Interviewer: The target is an HTH araC/xylS-type domain-containing protein, with this sequence: MKPSKHEHDLVLKAIIEHYTSTQFTAQRLAEIIGITEKRLNDICHTHFGKTPARLIQNYRIQRALEYHAEMGEENFNCILVGFDNHRRYVTALKKYRSTLKQ

The starting minibinder, 86 residues long, reads: MDLEELIRRARRVIRQGRKLAKSVGKAMLRKVRRVERLLAAVEAGDDDAIDELEDAVAEMEIIVRGFRIVLRLKRRRIREELGDDQ

The predicted pose of the binder on its target:
Amino acid sequence: MKPSKHEHDLVLKAIIEHYTSTQFTAQRLAEIIGITEKRLNDICHTHFGKTPARLIQNYRIQRALEYHAEMGEENFNCILVGFDNHRRYVTALKKYRSTLKQ
Amino acid sequence: MDLEELIRRARRVIRQGRKLAKSVGKAMLRKVRRVERLLAAVEAGDDDAIDELEDAVAEMEIIVRGFRIVLRLKRRRIREELGDDQ
């Protein structure tokens, strides 16, 4: 079955609602919206061109960059955007930056 | 900063951190438990733990303050996704 606009919106809403939880994963996302991980992969590929895990990671990094700008670096901690350790956050940030088009 | 004020700050961030753990998860509980262990050591007279307790408390204060902003922005973004023009 082809992904619909409704399923696209459910994925976005779940990510926006839950990304700050360090226990929020692609598997959890599928559970929350009531679909299989296979279908979640299809939805995310079709609508976002990314795996669900990559989409969640990118959303967290995008929010981290927004929050750095708003609250200042001294007031930011990666747990605010759902990363449970700094090394994982730094790795994700480097990967995000390396994939940006010039 | 005197020791009594550090102890008061530690107790406060422990309470606030446990509350936030409901939305953040086990990573927050690990930070709370670290503050609890350091506080217990300081209260037992381990003066070598005071600097580490202050660092842990300061980190938690930053996290608690930051979450107020994060939760406000999350609620705004969810509202925007429910049907308002962007």

Where do they meet?

Designer: The junction of the binder's first two helices meets the target loop around T22, and helix 2 continues over the target's I79 and D84. Helix 3 runs from the target's N75 and N77, across L80 and Y67, to I16 and E17. Every structure and every change in binding here is a computed prediction, unconfirmed by measurement.

Interviewer: What does the replacement K31G do in helix 2?

Designer: The variant scores below the parent sequence, meaning the best design so far. K31 lies against the target's I79, and glycine loses that contact, while the binder's M28 also leaves I79. Glycine's flexibility may loosen the helix too.

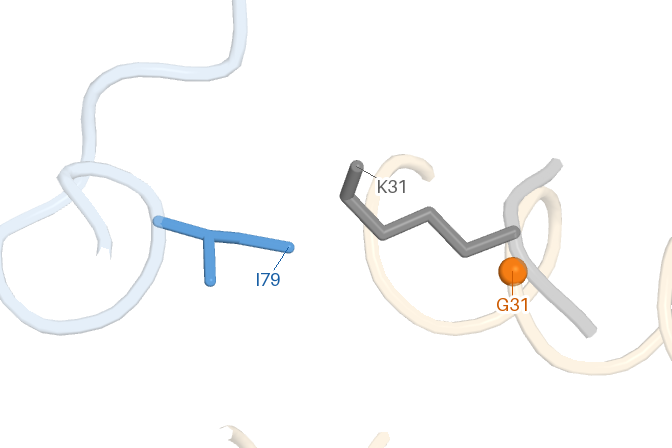
K31G beside the target's I79, with the old side chain gray, the new residue orange and the target blue. The close-ups each come from a single predicted structure, whose polar contacts are dashed; the text follows the consensus of the predictions, so the two can differ.

Interviewer: And M28F in helix 2 with K74I in helix 3?

Designer: That is a far poorer predicted binder. Phenylalanine keeps methionine's contact with the target's I79. Isoleucine still touches the target's Y19, but cannot make lysine's hydrogen bonds to T20 and the E17 backbone. Their loss is a plausible cause, though either replacement could contribute.

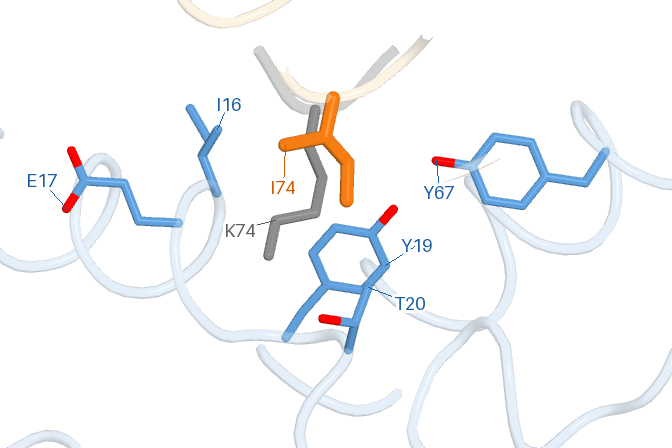
K74I among the target's I16, E17, Y19, T20 and Y67.

Interviewer: What about V24L, at the end of helix 1?

Designer: It scores above the parent sequence and is carried forward. Valine rests on the target's I79, whereas the longer leucine lies against T20, keeping the backbone hydrogen bonds to T22. The binder's S23 gains backbone hydrogen bonds to the target's T20 and S21, suggesting a closer fit along that loop.

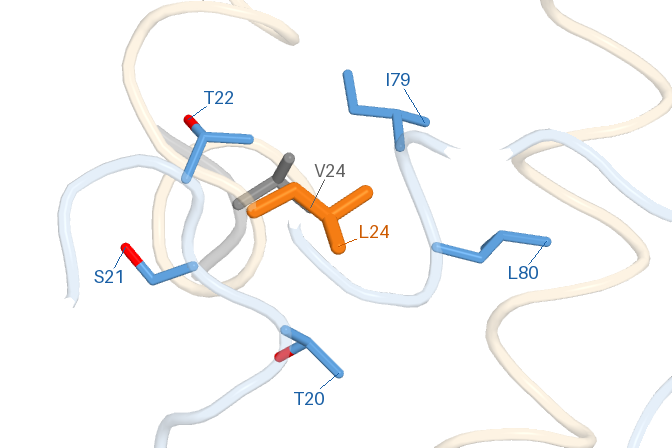
V24L with the target's T20, S21, T22, I79 and L80.

Interviewer: How do A27M and R77L fare together?

Designer: They score far below the parent sequence, and no reliable bound arrangement emerges. In the parent, helix 2's small A27 nestles among the target's T22, I79 and D84, while helix 3's R77 forms a salt bridge with the target's E66. Methionine may crowd the first site, and leucine has no charge for the second.

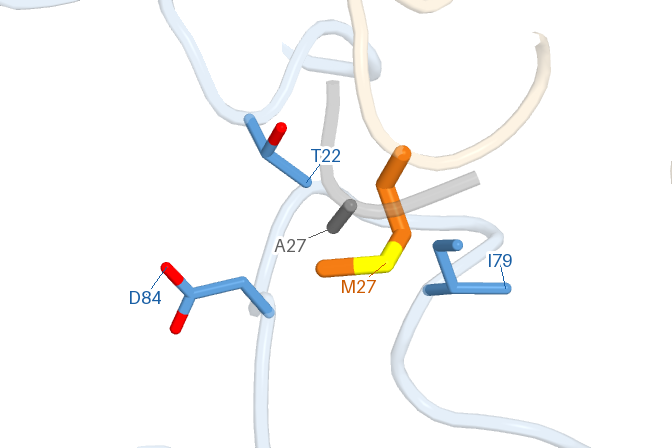
A27M near the target's T22, I79 and D84.

Interviewer: Suppose helix 3 takes I69W and R72K.

Designer: Predicted binding is about level, so the parent sequence stays. Isoleucine touches the target's Y67 and M71; tryptophan also covers E66 and E70, hydrogen bonding to the latter. Lysine loses arginine's glancing contact with the target's M71. The broader coverage brings no net benefit.

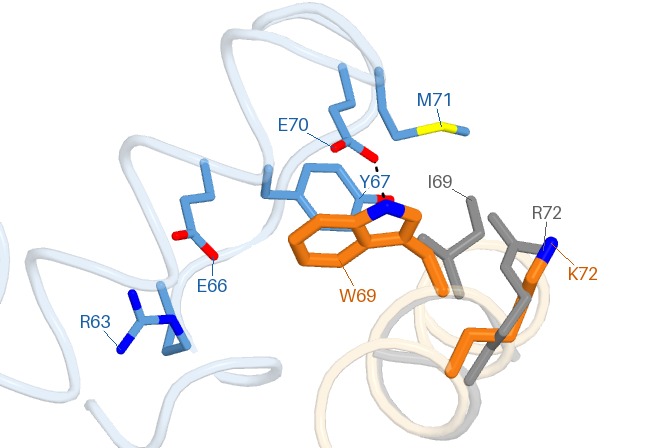
I69W and R72K facing the target's E66, Y67, E70 and M71.

Interviewer: And K26Q with D85Q?

Designer: The variant scores about the same. Position 26, in helix 2, hydrogen bonds to the target's Q23 through its backbone, which glutamine can do equally well. Position 85, in the binder's tail, has no lasting target contact either way.

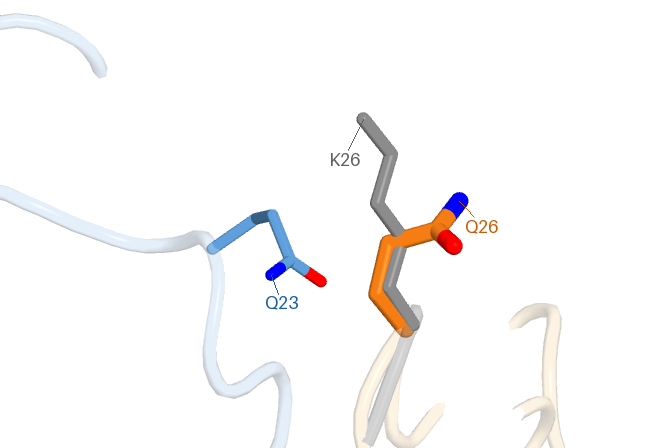
K26Q next to the target's Q23.

Interviewer: What happens with M28K?

Designer: It scores far below the parent sequence. Like methionine, lysine touches the target's I79, and it adds a hydrogen bond to that residue's backbone. However, the binder's S23 and K26 lose their hydrogen bonds to the target loop. A charge beside this hydrophobic patch may disturb the neighbouring fit.

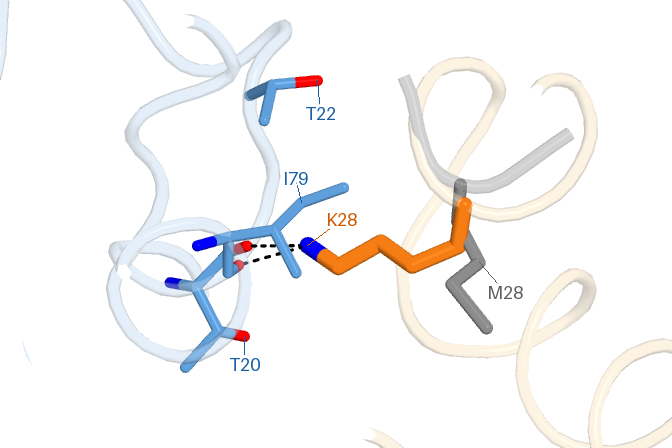
M28K with the target's T20, T22 and I79.

Interviewer: Back at position 24, what does L24Q give?

Designer: A rough tie, and leucine stays. Glutamine keeps the contact with the target's T20 and adds a hydrogen bond to it, while the binder's S23 loses its bonds to the loop. These changes may offset each other.

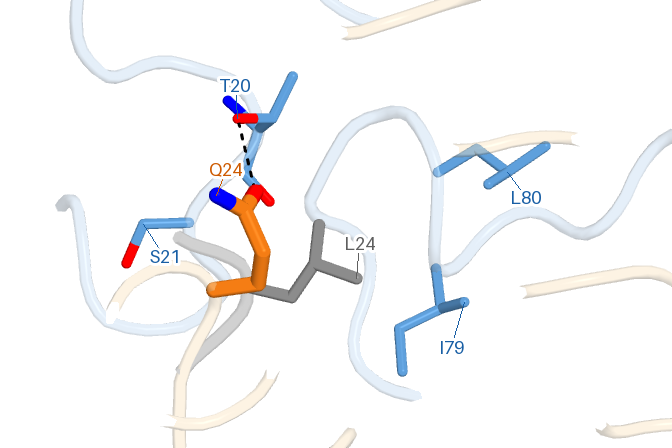
L24Q beside the target's T20, S21, I79 and L80.

Interviewer: How about R76K with I78Y, toward the end of helix 3?

Designer: The variant scores about level with the parent sequence, so neither is kept. Lysine retains arginine's positive charge and its salt bridges to the target's E66 and E70. Tyrosine keeps isoleucine's contact with the target's I16 and also reaches K13, with no evident gain for the pair.

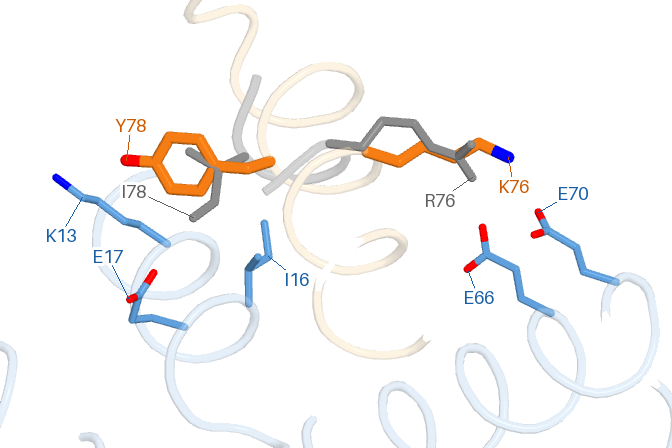
I78Y and R76K facing the target's K13, I16, E17, E66 and E70.

Interviewer: And an aromatic ring at position 24, L24Y?

Designer: That makes a poorer predicted binder. Tyrosine reaches the target's I79 and L80 as well as T20, but the binder's F67 loses its hold on L80, and other helix 3 contacts go too. The ring may compete for surface the binder already covers.

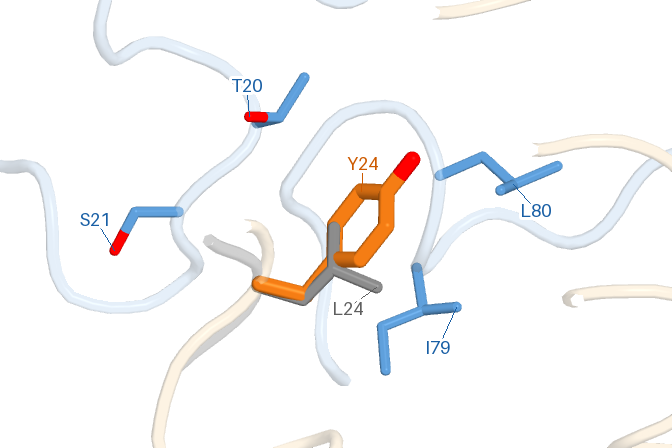
L24Y among the target's T20, S21, I79 and L80.

Interviewer: What about two charge reversals, K31E and K74E?

Designer: The pair scores below the parent sequence. Position 31 now only grazes the target's I79. Position 74 trades its hydrogen bonds to the target's T20 and E17 backbone for ones to Y19 and Y67. Glutamate cannot donate to a backbone carbonyl as lysine does, which may matter, but the two effects cannot be separated.

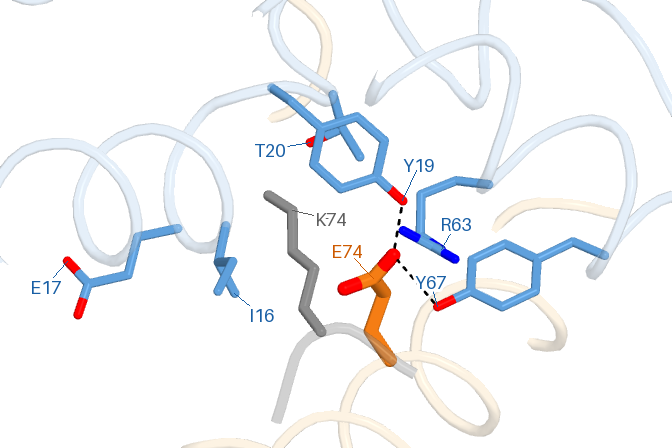
K74E with the target's I16, E17, Y19, T20, R63 and Y67.

Interviewer: How does K74F do alone?

Designer: It is a far poorer predicted binder, with no dependable placement on the target. Phenylalanine offers hydrophobic bulk but no side-chain donor for the target's E17 backbone or T20. With nothing else replaced, this points to lysine itself being important.

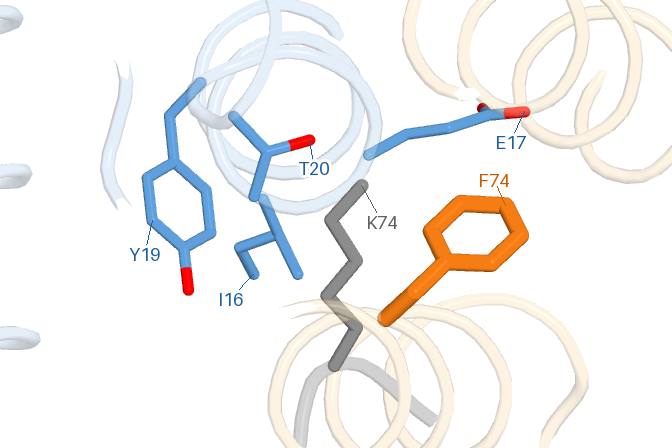
K74F laid onto the earlier design's pose, near the target's I16, E17, Y19 and T20.

Interviewer: And I63R with R72F, both in helix 3?

Designer: That variant scores far below the parent sequence, and its bound position is uncertain. The binder's I63 sits against the target's N77 and I79, whereas the binder's R72 only brushes the target's M71. A long, charged side chain may fit poorly in isoleucine's place, though phenylalanine could share the blame.

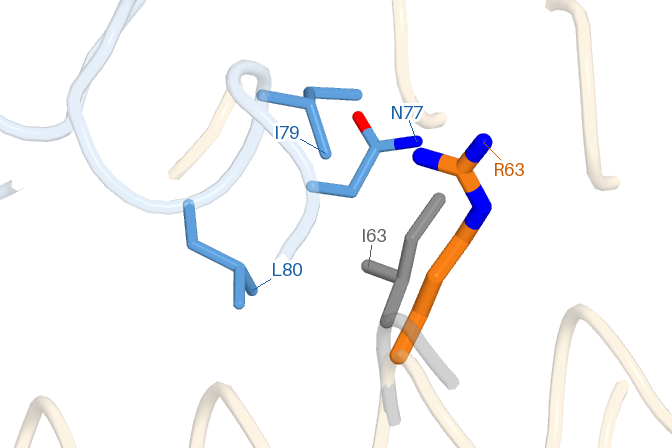
The binder's I63R beside the target's N77, I79 and L80.

Interviewer: What does a small side chain do, as in L24A?

Designer: It scores below leucine. The backbone hydrogen bonds to the target's T22 survive, but alanine no longer reaches T20, and the binder's M28 loses the target's I79. Backbone pairing alone seems insufficient here.

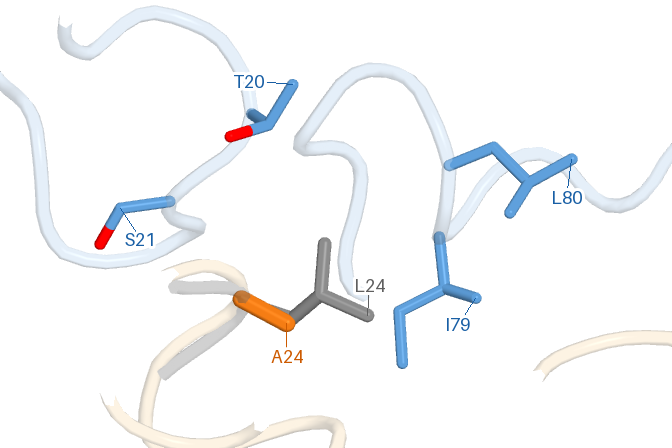
L24A with the target's T20, S21, I79 and L80.

Interviewer: And a charged one, L24R?

Designer: Arginine also gives a poorer predicted binder. It hydrogen bonds to the target's T20 without resting against it, and the backbone-to-backbone bond with T22 disappears. The binder's S23 and K26 lose their loop bonds as well, so the junction probably sits less snugly.

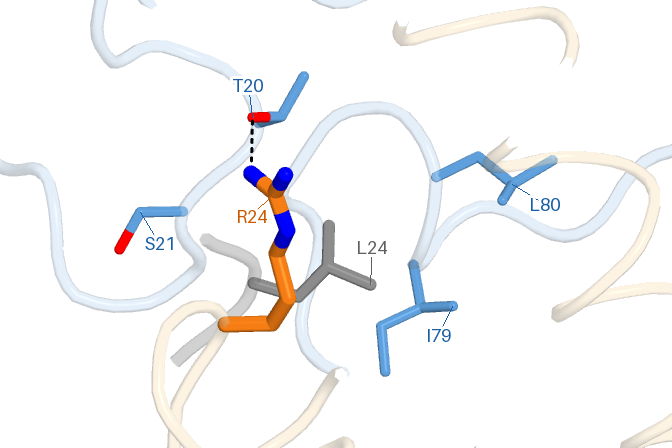
L24R near the target's T20, S21, I79 and L80.

Interviewer: What comes of A27N with V70M?

Designer: The variant lands far below the parent sequence. Asparagine keeps alanine's contacts with the target's I79 and D84 but loses T22. Methionine, in helix 3, extends beyond valine's partners, the target's Y67 and L80, to T20. The binder's L24 comes away from the loop, and either larger side chain might be displacing it.

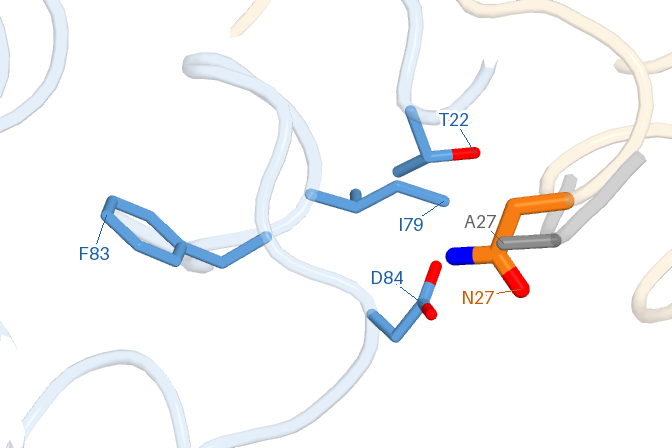
A27N among the target's T22, I79, F83 and D84.

Interviewer: And D85G in the tail?

Designer: Predicted binding is essentially unchanged, and the parent sequence stays. Neither aspartate nor glycine engages the target consistently.

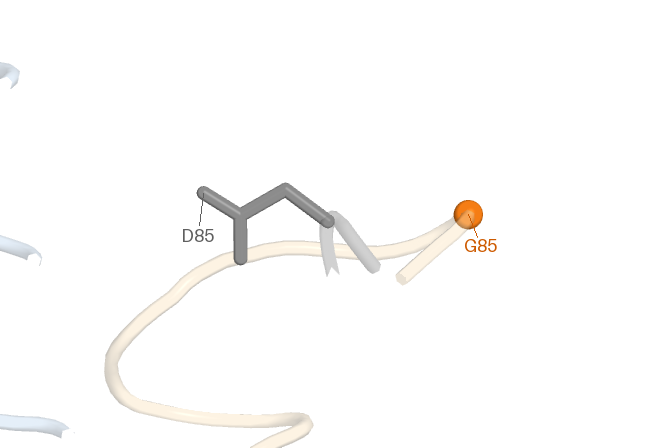
D85G with the old binder laid onto the new pose and no target residue close enough to draw.

Interviewer: What about I62V and L73D in helix 3?

Designer: This is a better predicted binder, and both replacements are kept. Valine preserves isoleucine's contact with the target's N75. Leucine only skims the target's E66 and E70, whereas aspartate lies against Y67 and hydrogen bonds to it. That bond may help, but aspartate also nears the like-charged E66, and the binder's R76 loses its salt bridges. The contacts don't fully explain the gain, and neither replacement can take sole credit.

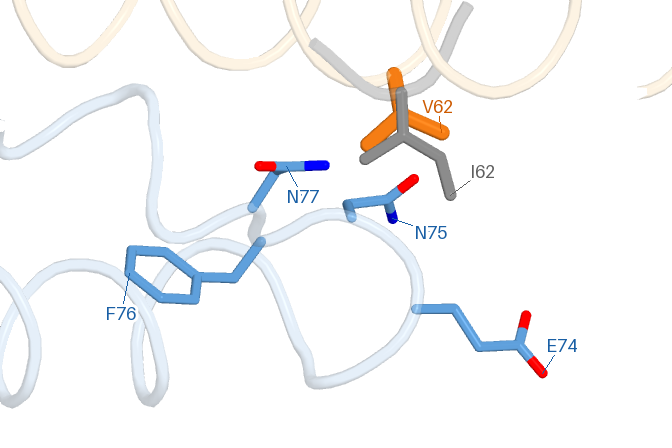
I62V beside the target's E74, N75, F76 and N77.

Interviewer: Which design is best overall?

Designer: The one carrying V24L, I62V and L73D, which scores far above the start: MDLEELIRRARRVIRQGRKLAKSLGKAMLRKVRRVERLLAAVEAGDDDAIDELEDAVAEMEVIVRGFRIVLRDKRRRIREELGDDQ

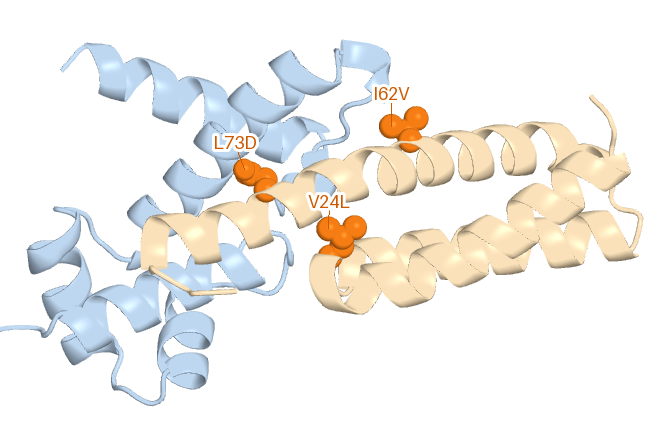
The whole final complex, with the target pale blue, the binder pale orange and the side chains that differ from the start as orange spheres.

Interviewer: What does this target want from a binder?

Designer: The predictions favor a binder backbone that hydrogen bonds along the target's T20 to Q23 loop. Binder position 24 suits a medium-length, uncharged side chain resting on T20: leucine or glutamine does better than alanine, tyrosine or arginine. They also favor lysine at 74, bonding to the target's T20 and E17 backbone, and nonpolar cover for the target's I79 and L80 from the binder's A27, M28, I63, F67 and V70. Valine at 62 and aspartate at 73 are favored as a pair, while 26, 69, 76, 78 and 85 tolerate the replacements tried.

They argue against losing the binder's K74 or placing lysine at 28. Bulk at 27 or 70 and charge at 63 also look risky, though that evidence comes from paired replacements.